# Binder designs against phosphopantetheine adenylyltransferase

The target was phosphopantetheine adenylyltransferase from Lactobacillaceae.

Target sequence: MTKAVFPGSFDPLTNGHLDIINRASRLFDHLVVVVGYNNQKKSWIDVNKRVDLIQRSVDRLTNVSVLSTTGLIVDLMEQIDAQVIIRGVRNTNDFDAEKSLANFNRQLGSDIDTVLIPTTTNFESLSSTRVRELYHFKKSVKNYVPQPVFDFINEKRGLDEK

Starting minibinder: MAKLYMMSPKDFLELIEAINPEEVLKELKEELEKYAKKHGGNEKAFAKLEIKTKSGKIKKVGALADVDDFDEDFLVEFLVEE

A model of the two together, with the target as the first chain:
Amino acid sequence: MTKAVFPGSFDPLTNGHLDIINRASRLFDHLVVVVGYNNQKKSWIDVNKRVDLIQRSVDRLTNVSVLSTTGLIVDLMEQIDAQVIIRGVRNTNDFDAEKSLANFNRQLGSDIDTVLIPTTTNFESLSSTRVRELYHFKKSVKNYVPQPVFDFINEKRGLDEK
Amino acid sequence: MAKLYMMSPKDFLELIEAINPEEVLKELKEELEKYAKKHGGNEKAFAKLEIKTKSGKIKKVGALADVDDFDEDFLVEFLVEE
């Protein structure tokens, strides 16, 4: 039984992330989306809300679960018996950087494998940072995020403008 | 053995007890920015550093970050030799 983790801050989850989750869920027996957070870090969306939004965005995928952690991914992977880290890559430069990290991990003697999944062309310029920029400039994020995230962002916009 | 962290640079440098953490943070930012400039800007970047710690050990560290998120509180993926 193969188990993989997909780590990230997901602040917020984007349609690019969701595409990777959908594709990875078909490759492994179980996929765990791991939300990294730091109690002292300012985040755009609170970690508990980020977990909730991801869960609601992937609820149709019966082999996907969502956890959060304060930063030590390897210990979490041991606790849940996960063997693979999934990374999304948007373009050639992402690929080079992720490959460098994976190679360094292997050089340090890790038995954990990294699997890189390229995003579809539609999502090559999509990132959480891009979504936050659109929000800052009062632009719609409708086409960039899953519906639960879109609904939350619109609610947040109403509160922030008051 | 290699350990992977997903935490802010400030918290990571505190965790490994780095000597002169503000100087290390500056060096890290410079290395990530150099990588990004070589590869066309707003991209993921990878940097390797050797960081002196208060115990006297030098730790080999790899860092992966999105270039647009370079401050001491943003999340970075750190890989370190134990």
């Amino acid at each position: 039984m193969t188990k993989a983790v997909f780590p990230g801050s997901f602040d917020p989850l984007t349609n690019g992330h969701l595409d990777i989750i959908n594709r990875a869920s078909r490759l492994f027996d179980h996929l765990v989306v791991v939300v990294g957070y730091n109690n002292q870090k300012k985040s755009w969306i609170d970690v508990n809300k980020r977990v909730d939004l991801i869960q609601r965005s992937v609820d149709r995928l019966t082999n996907v679960s969502v956890l959060s952690t304060t930063g030590l991914i390897v210990d979490l992977m041991e606790q849940i018996d996960a063997q693979v880290i999934i990374r999304g890559v948007r373009n050639t430069n992402d690929f080079d950087a992720e490959k460098s990290l994976a190679n360094f991990n292997r050089q340090l003697g890790s038995d954990i494998d990294t699997v890189l999944i390229p995003t579809t062309t539609n999502f090559e310029s999509l990132s959480s940072t891009r979504v936050r920029e659109l929000y800052h400039f009062k632009k719609s994020v409708k086409n960039y995020v899953p519906q639960p995230v879109f609904d939350f962002i619109n609610e947040k916009r109403g509160l922030d403008e008051k | 053995m290699a350990k992977l962290y997903m935490m802010s640079p400030k918290d990571f440098l505190e965790l490994i007890e780095a000597i002169n953490p503000e100087e290390v943070l500056k060096e890290l930012k410079e290395e990530l920015e150099k990588y990004a400039k070589k590869h066309g800007g707003n991209e993921k970047a990878f940097a390797k550093l050797e960081i002196k710690t208060k115990s006297g050990k030098i730790k080999k560290v790899g860092a992966l970050a999105d270039v647009d998120d370079f401050d001491e509180d943003f999340l970075v993926e750190f890989l370190v030799e134990e």

All structures here were computed rather than measured, so every effect on binding is a prediction.

## Design 1

K3E and E77R reversed charges on the binder's first and fourth strands. K3 had formed a salt bridge with the target's D75, and E77 with its R87. The design scored level with the start, which remained the working design. E3 lost its bridge, while R77 paired with the target's E98 but sat near R87. Between these oppositely charged neighbors, either charge probably met both attraction and repulsion.

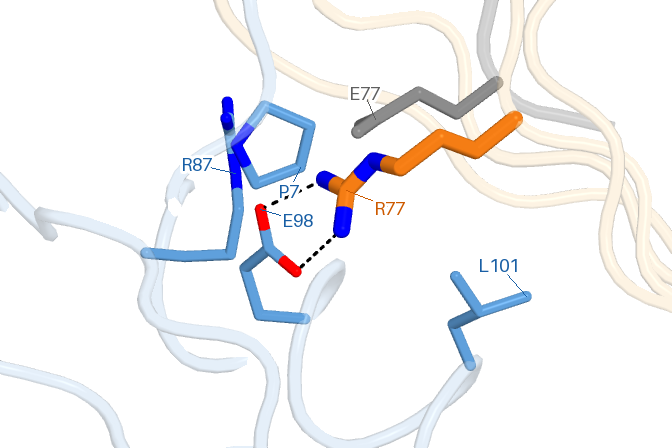
Close-up of E77R near the target's R87, E98 and L101, with the old side chain gray, the new one orange and target residues blue. Dashes in these pictures mark polar contacts in a single prediction; the discussion ignores those that don't recur across predictions.

## Design 2

L4I, E14K and E43S came together. First-strand L4 had lain against the target's I73 and hydrogen-bonded to its backbone. Helical E14 had no lasting contact, and loop residue E43 hydrogen-bonded to the target's N91, near D94. No change in binding was expected, and the substitutions were dropped. I4 kept the backbone bond and also touched the target's V74. S43 gave up a hydrogen bond but shed a likely repulsion, perhaps an even trade.

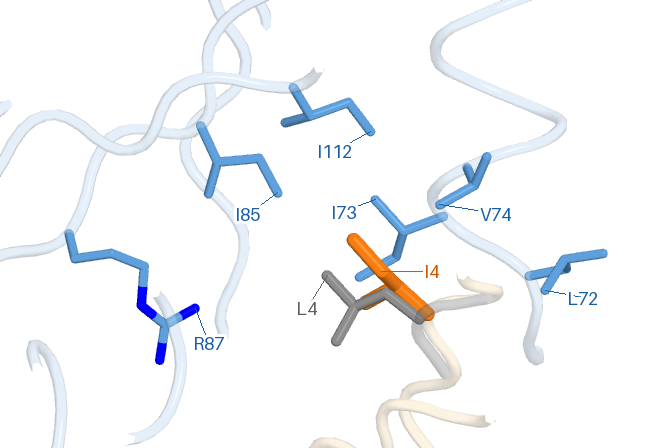
L4I beside the target's I73, V74 and I85.

## Design 3

D69E lengthened a loop acid that engaged the target's T129 and R132, while E77D shortened the partner of its R87. The result was a near tie, so the working design stood. Both acids kept their salt bridges, suggesting that these sites tolerated a small change in reach.

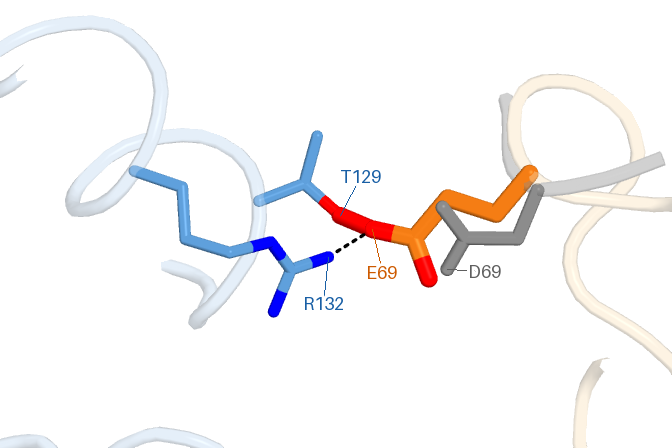
D69E with the target's T129 and R132.

## Design 4

D69H removed that loop charge, and L79E put an acid on the fourth strand, where leucine had touched the target's helix at L101, F104, N105 and L108. This scored about the same as the working design and was not kept. H69 merely rested on T129, and E79 reached only L108. New binder contacts, from D71 to the target's K41 and E72 to its R132, may have offset the losses.

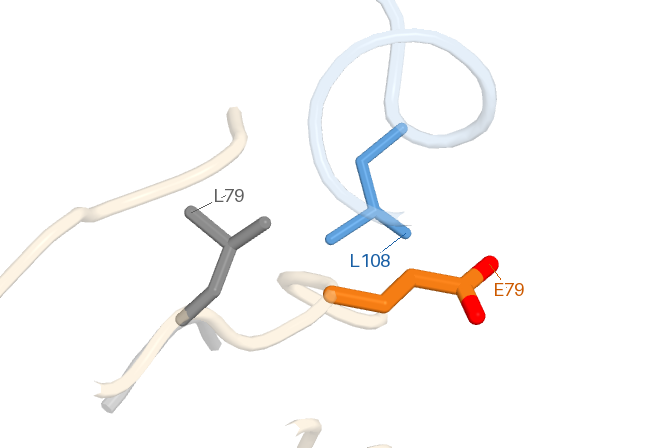
L79E near the target's L108, with the earlier binder overlaid on the new pose.

## Design 5

Y5H, K48R and L64A altered neighboring parts of the interface on separate strands. Y5 had contacted the target's L72, K48 its F104, and L64 its A97 and L101. The combination was expected to hurt and was discarded. The model could not place the binder reliably. Lost hydrophobic cover at position 64 was a plausible cause, though nothing isolated it.

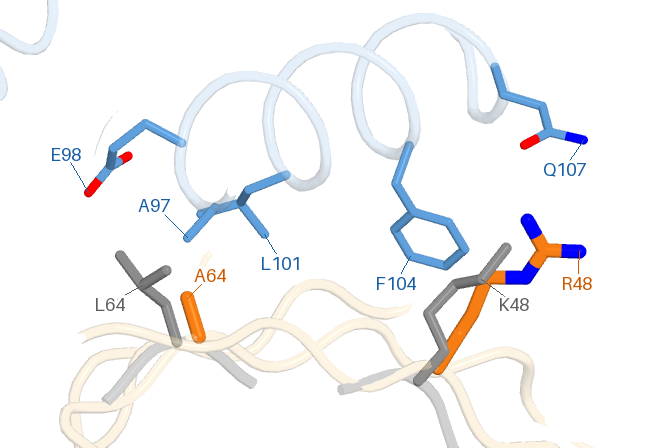
L64A and K48R facing the target's A97, L101 and F104.

## Design 6

E43L replaced the loop's hydrogen bond donor-seeking acid beside the target's N91. V61A and E81Q changed strand residues that had grazed its F104 and touched its L108, respectively. The design scored far below the working design and was set aside. Its binding position was uncertain. Serine had been tolerated at 43, so losing the acid seemed an insufficient explanation, although leucine may have suited those polar surroundings poorly.

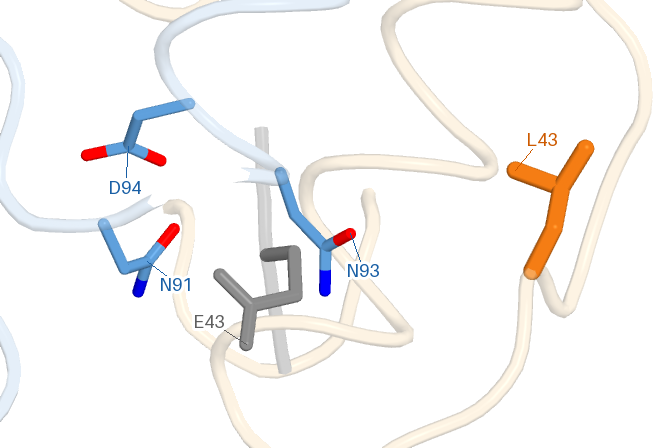
E43L overlaid on the working design's pose, near the target's N91, N93 and D94.

## Design 7

F74W enlarged a loop aromatic that had brushed the target's K41, and E81D shortened the acid beside its L108. Binding was predicted to be essentially unchanged, and neither was retained. W74 lay against K41 and D81 still reached L108, so a larger ring at this edge apparently added little.

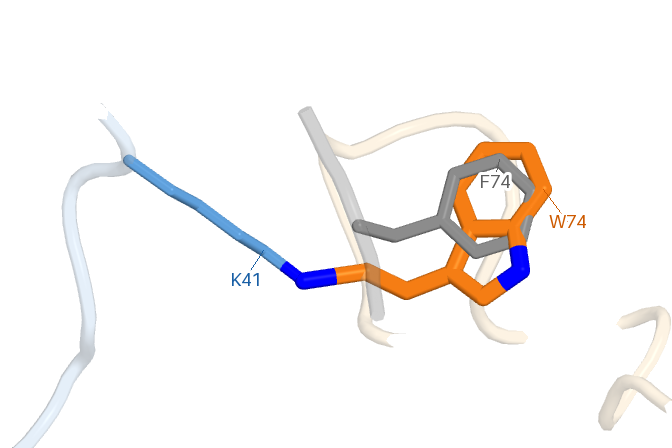
F74W beside the target's K41.

## Design 8

F46K and L64N were combined with E81D, again next to the target's L108. Second-strand F46 had covered the target's S100, L101 and F104, with L64 alongside on A97 and L101. The set was expected to hurt greatly and was rejected. No dependable complex emerged. Because design 7 had tolerated E81D, suspicion fell on the polar side chains at 46 and 64, which faced a largely hydrophobic surface.

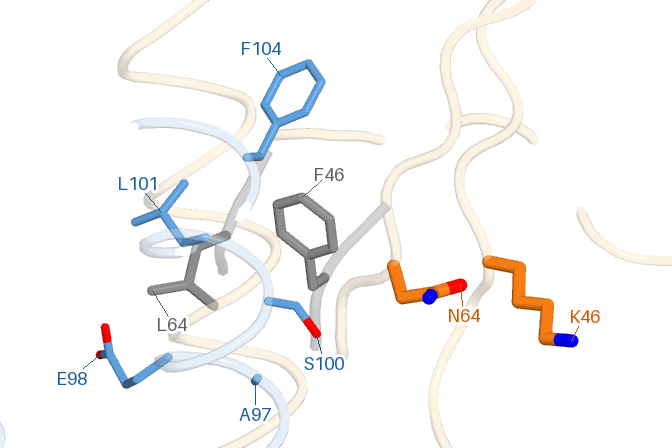
F46K and L64N overlaid on the working design's pose, by the target's A97, L101 and F104.

## Design 9

L4Q made the residue against the target's I73 polar, F46L shrank the one over its L101 and F104, and D73E lengthened a loop acid that skimmed its K41. This scored below the working design, which stayed in place. The docking was too uncertain to yield contacts. Glutamine may have been poorly satisfied among nonpolar neighbors, but F46L could also have contributed.

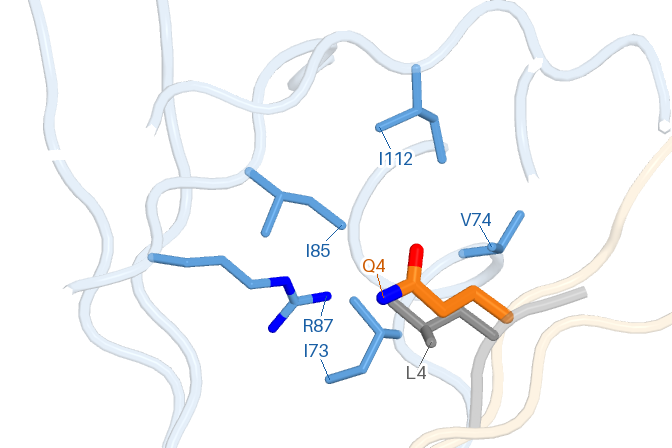
L4Q near the target's I73, V74 and I85.

## Design 10

M7H changed a first-strand residue resting on the target's G71. It came with E43Y, beside the target's N91 and N93, and F46I, over its S100, L101 and F104. Together they scored far below the working design and were abandoned. Without a trustworthy modeled complex, the loss could not be traced to any one substitution.

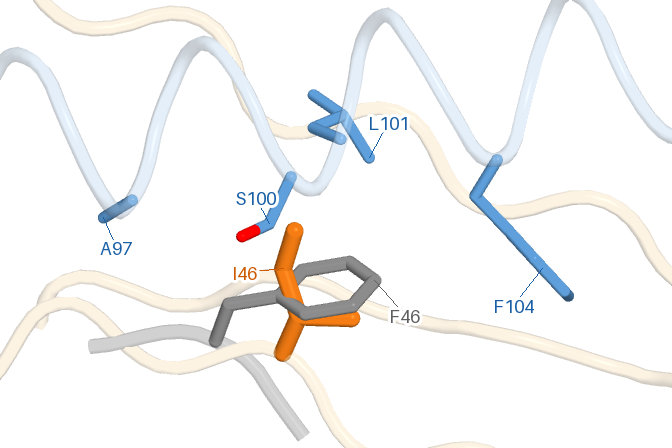
F46I overlaid on the working design's pose, facing the target's A97, S100, L101 and F104.

## Design 11

L4Y enlarged the residue against the target's I73, while L79V trimmed the one on its L101, F104, N105 and L108. The pair scored far above the start and became the working design. Y4 made backbone hydrogen bonds to both I73 and V74, and its ring reached the target's I85 and L101. V79 kept its helix contacts apart from L108. Tyrosine probably filled hydrophobic space that leucine and isoleucine had left open, perhaps with valine making room, although the two were not tested separately.

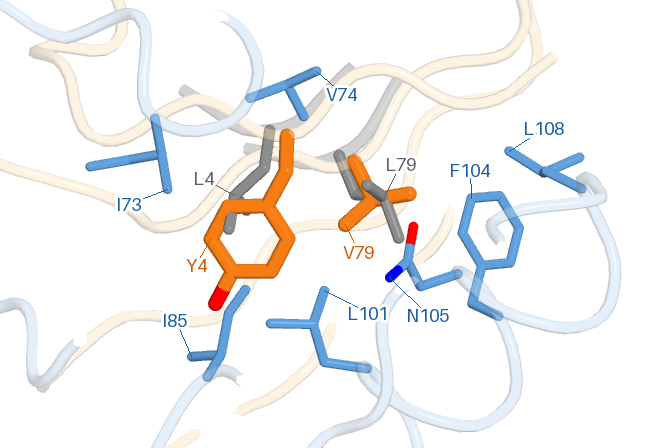
L4Y and L79V among the target's I73, I85, L101, F104 and N105.

## Design 12

Y4V removed the ring touching the target's I73, I85 and L101. V80I and E81M changed fourth-strand residues that had, respectively, grazed and contacted its L108. A large loss of binding was expected, so the working design was kept. V4 preserved both backbone bonds but no longer reached I85 or L101, while the other two positions touched L108 much as before. That pointed to the ring's reach, beyond backbone pairing alone, as the missing ingredient.

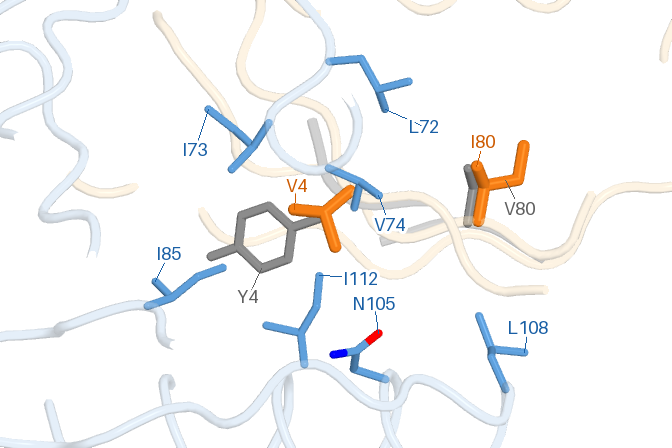
Y4V and V80I with the target's I73, V74, I85 and L108.

## Design 13

S8D and D71S added an acid to one loop and removed one from another. S8 had hydrogen-bonded to the target's N38, and D71 had formed a salt bridge with its K41. The design scored on a par with the working design and was not adopted. D8 kept the N38 bond and took over the K41 bridge as S71 lost contact, so one acid apparently stood in for the other.

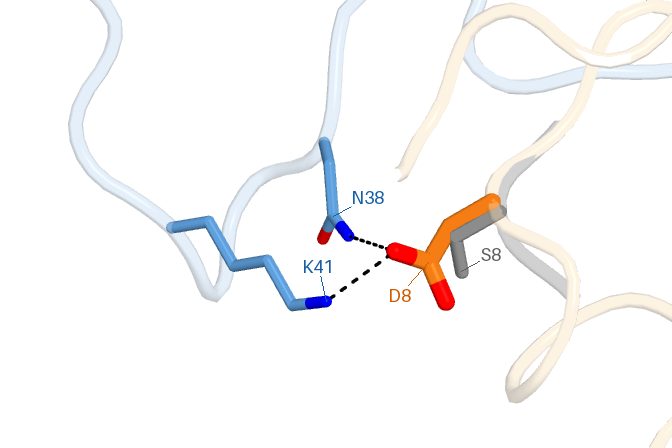
S8D beside the target's N38 and K41.

## Design 14

K44E reversed a second-strand charge that had paired with the target's E98, touched D94 and hydrogen-bonded to the G88 backbone. F46L, over the target's A97 to F104 stretch, and K60Q, just reaching its F104 and L108, accompanied it. These were expected to hurt badly, and none was carried forward. The binder found no convincing placement. Repulsion of E44 by D94 and E98 was a likely factor, though F46L remained a suspect.

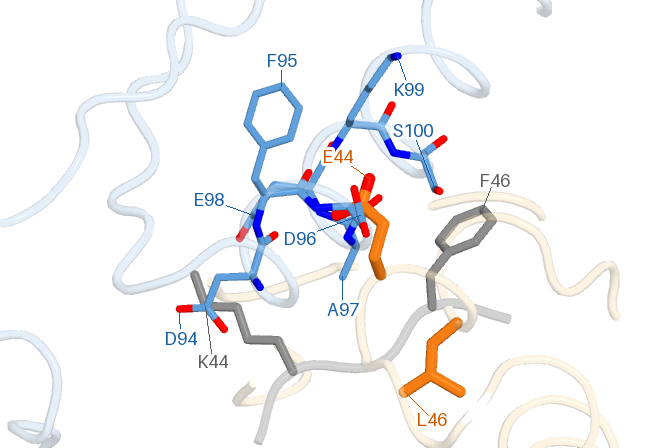
K44E and F46L overlaid on the working design's pose, near the target's D94, A97, E98 and S100.

## Design 15

Y35W, F46I and F74E were applied together. Helical Y35 had touched the target's A97 and hydrogen-bonded to its backbone, F46 had covered its A97, S100, L101 and F104, and F74 had no persistent partner. The result scored above the working design and replaced it.

W35 gave up the hydrogen bond but spread across the target's D96 and A97, and E74 formed a salt bridge with its K41. I46 lost F104 but kept the rest, while binder K48 gained a hydrogen bond to the target's S100. The broader ring and new charge pair may both have helped. F46I had also appeared in design 10, so its effect evidently could not be judged apart from its companions.

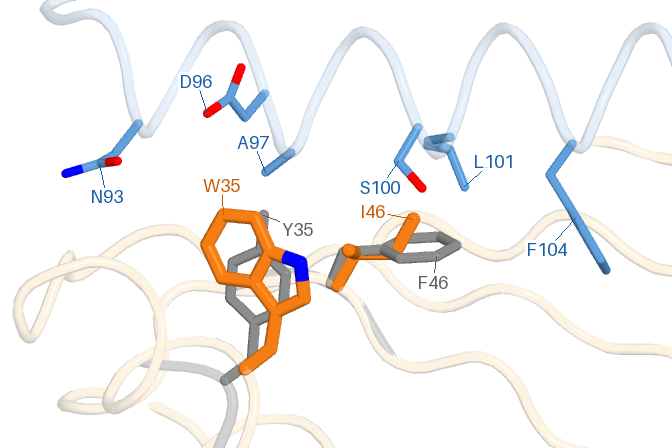
F46I and Y35W along the target's D96, A97, S100 and L101.

## Design 16

L75M changed a loop residue lying on the target's G36 and Y37, E77V removed the acid paired with its R87, and V80K added a charge at the fringe of its L108. This scored far below the working design and was dropped. K80 touched L108, but M75 and V77 held no steady contacts, and binder Y4 lost the target's L101. Position 77 had tolerated both arginine and aspartate, so it may have needed a long or charged side chain, though L75M could equally have mattered.

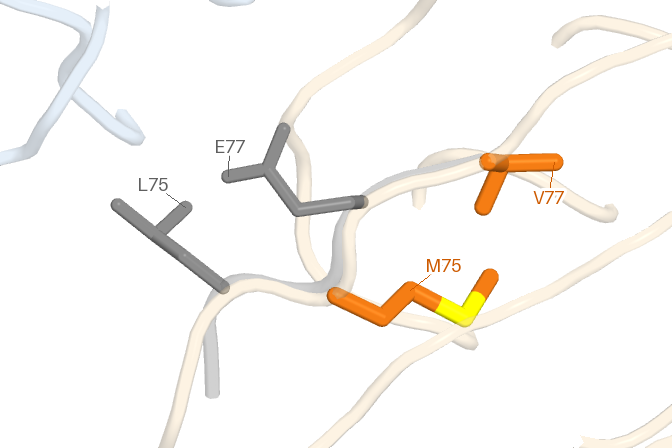
L75M and E77V, with the earlier binder overlaid on the new pose.

## Design 17

M6R charged a first-strand residue that had nestled against the target's P7, G8, G36 and I73 and bonded to the G71 backbone. H39N changed a loop residue that touched its N93 and hydrogen-bonded to it through the backbone. The pair was expected to hurt severely and was not kept. The binder shifted, and neither new residue held a lasting contact. Methionine's snug, uncharged site probably could not accommodate arginine, although H39N shared the uncertainty.

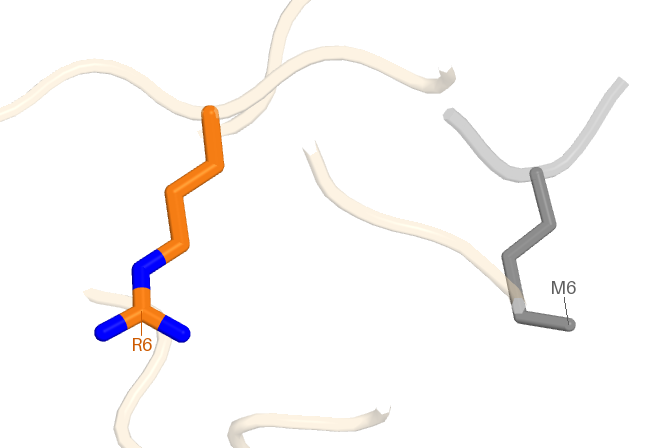
M6R, with the earlier binder overlaid on the new pose.

## Design 18

Y4V again removed the ring reaching the target's I85 and L101, this time with M7V, at its G71, and D69E, at its T129. The design scored below the working design, which was retained. V4 lost I85, L101 and the backbone bond to I73, and V7 only brushed the target's T70. E69 kept its hydrogen bond, as in design 3. A second loss involving Y4V strengthened the case for tyrosine.

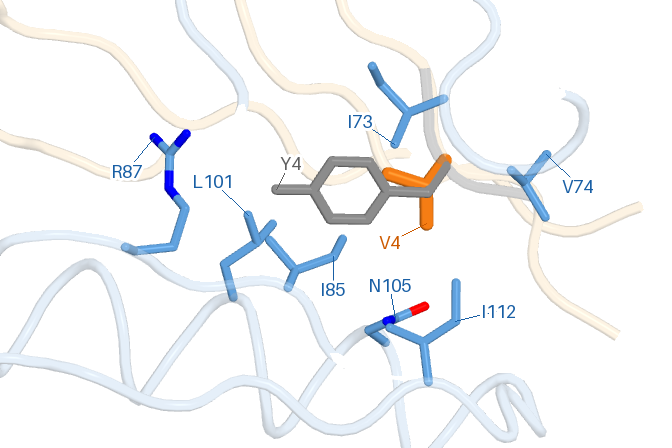
Y4V near the target's I73, V74, I85 and L101.

## What the predictions favor

Design 15 was the best overall. It carried L4Y, Y35W, F46I, F74E and L79V, scored far above the start and had a confidently modeled interface.

Final sequence: MAKYYMMSPKDFLELIEAINPEEVLKELKEELEKWAKKHGGNEKAIAKLEIKTKSGKIKKVGALADVDDFDEDELVEFVVEE

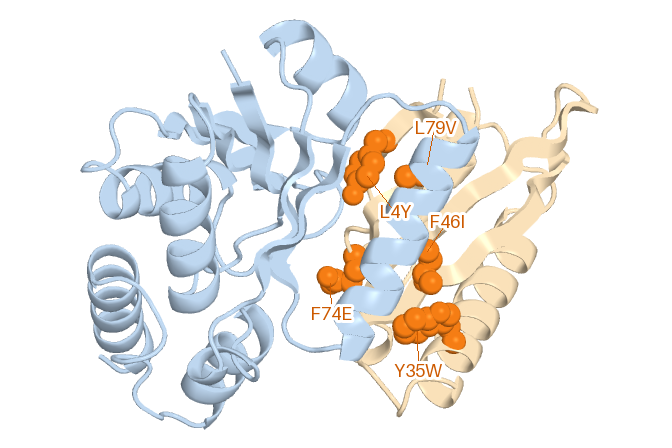
The final complex, with the target pale blue, the binder pale orange and side chains that differ from the start as orange spheres.

The predictions favored a first strand hydrogen-bonded to the target's backbone at G71, I73 and V74. Binder position 4 did best with tyrosine reaching the target's I85 and L101, and position 6 with methionine against its P7, G8 and G36. Nonpolar binder residues W35, I46, L64 and V79 covered the target's helix from D96 to N105.

Around this core, the favored designs paired binder K44 with the target's E98, binder E77 with its R87, and a loop acid with its K41. The exact charge or length at 69 and 77 appeared flexible.

The predictions argued against small or polar residues at 4 and 64, lysine or leucine at 46, arginine at 6, an acid at 44, bulky replacements at 43 and valine at 77. Each was tested alongside other substitutions, so these cautions remained inferences, with the strongest support for keeping Y4.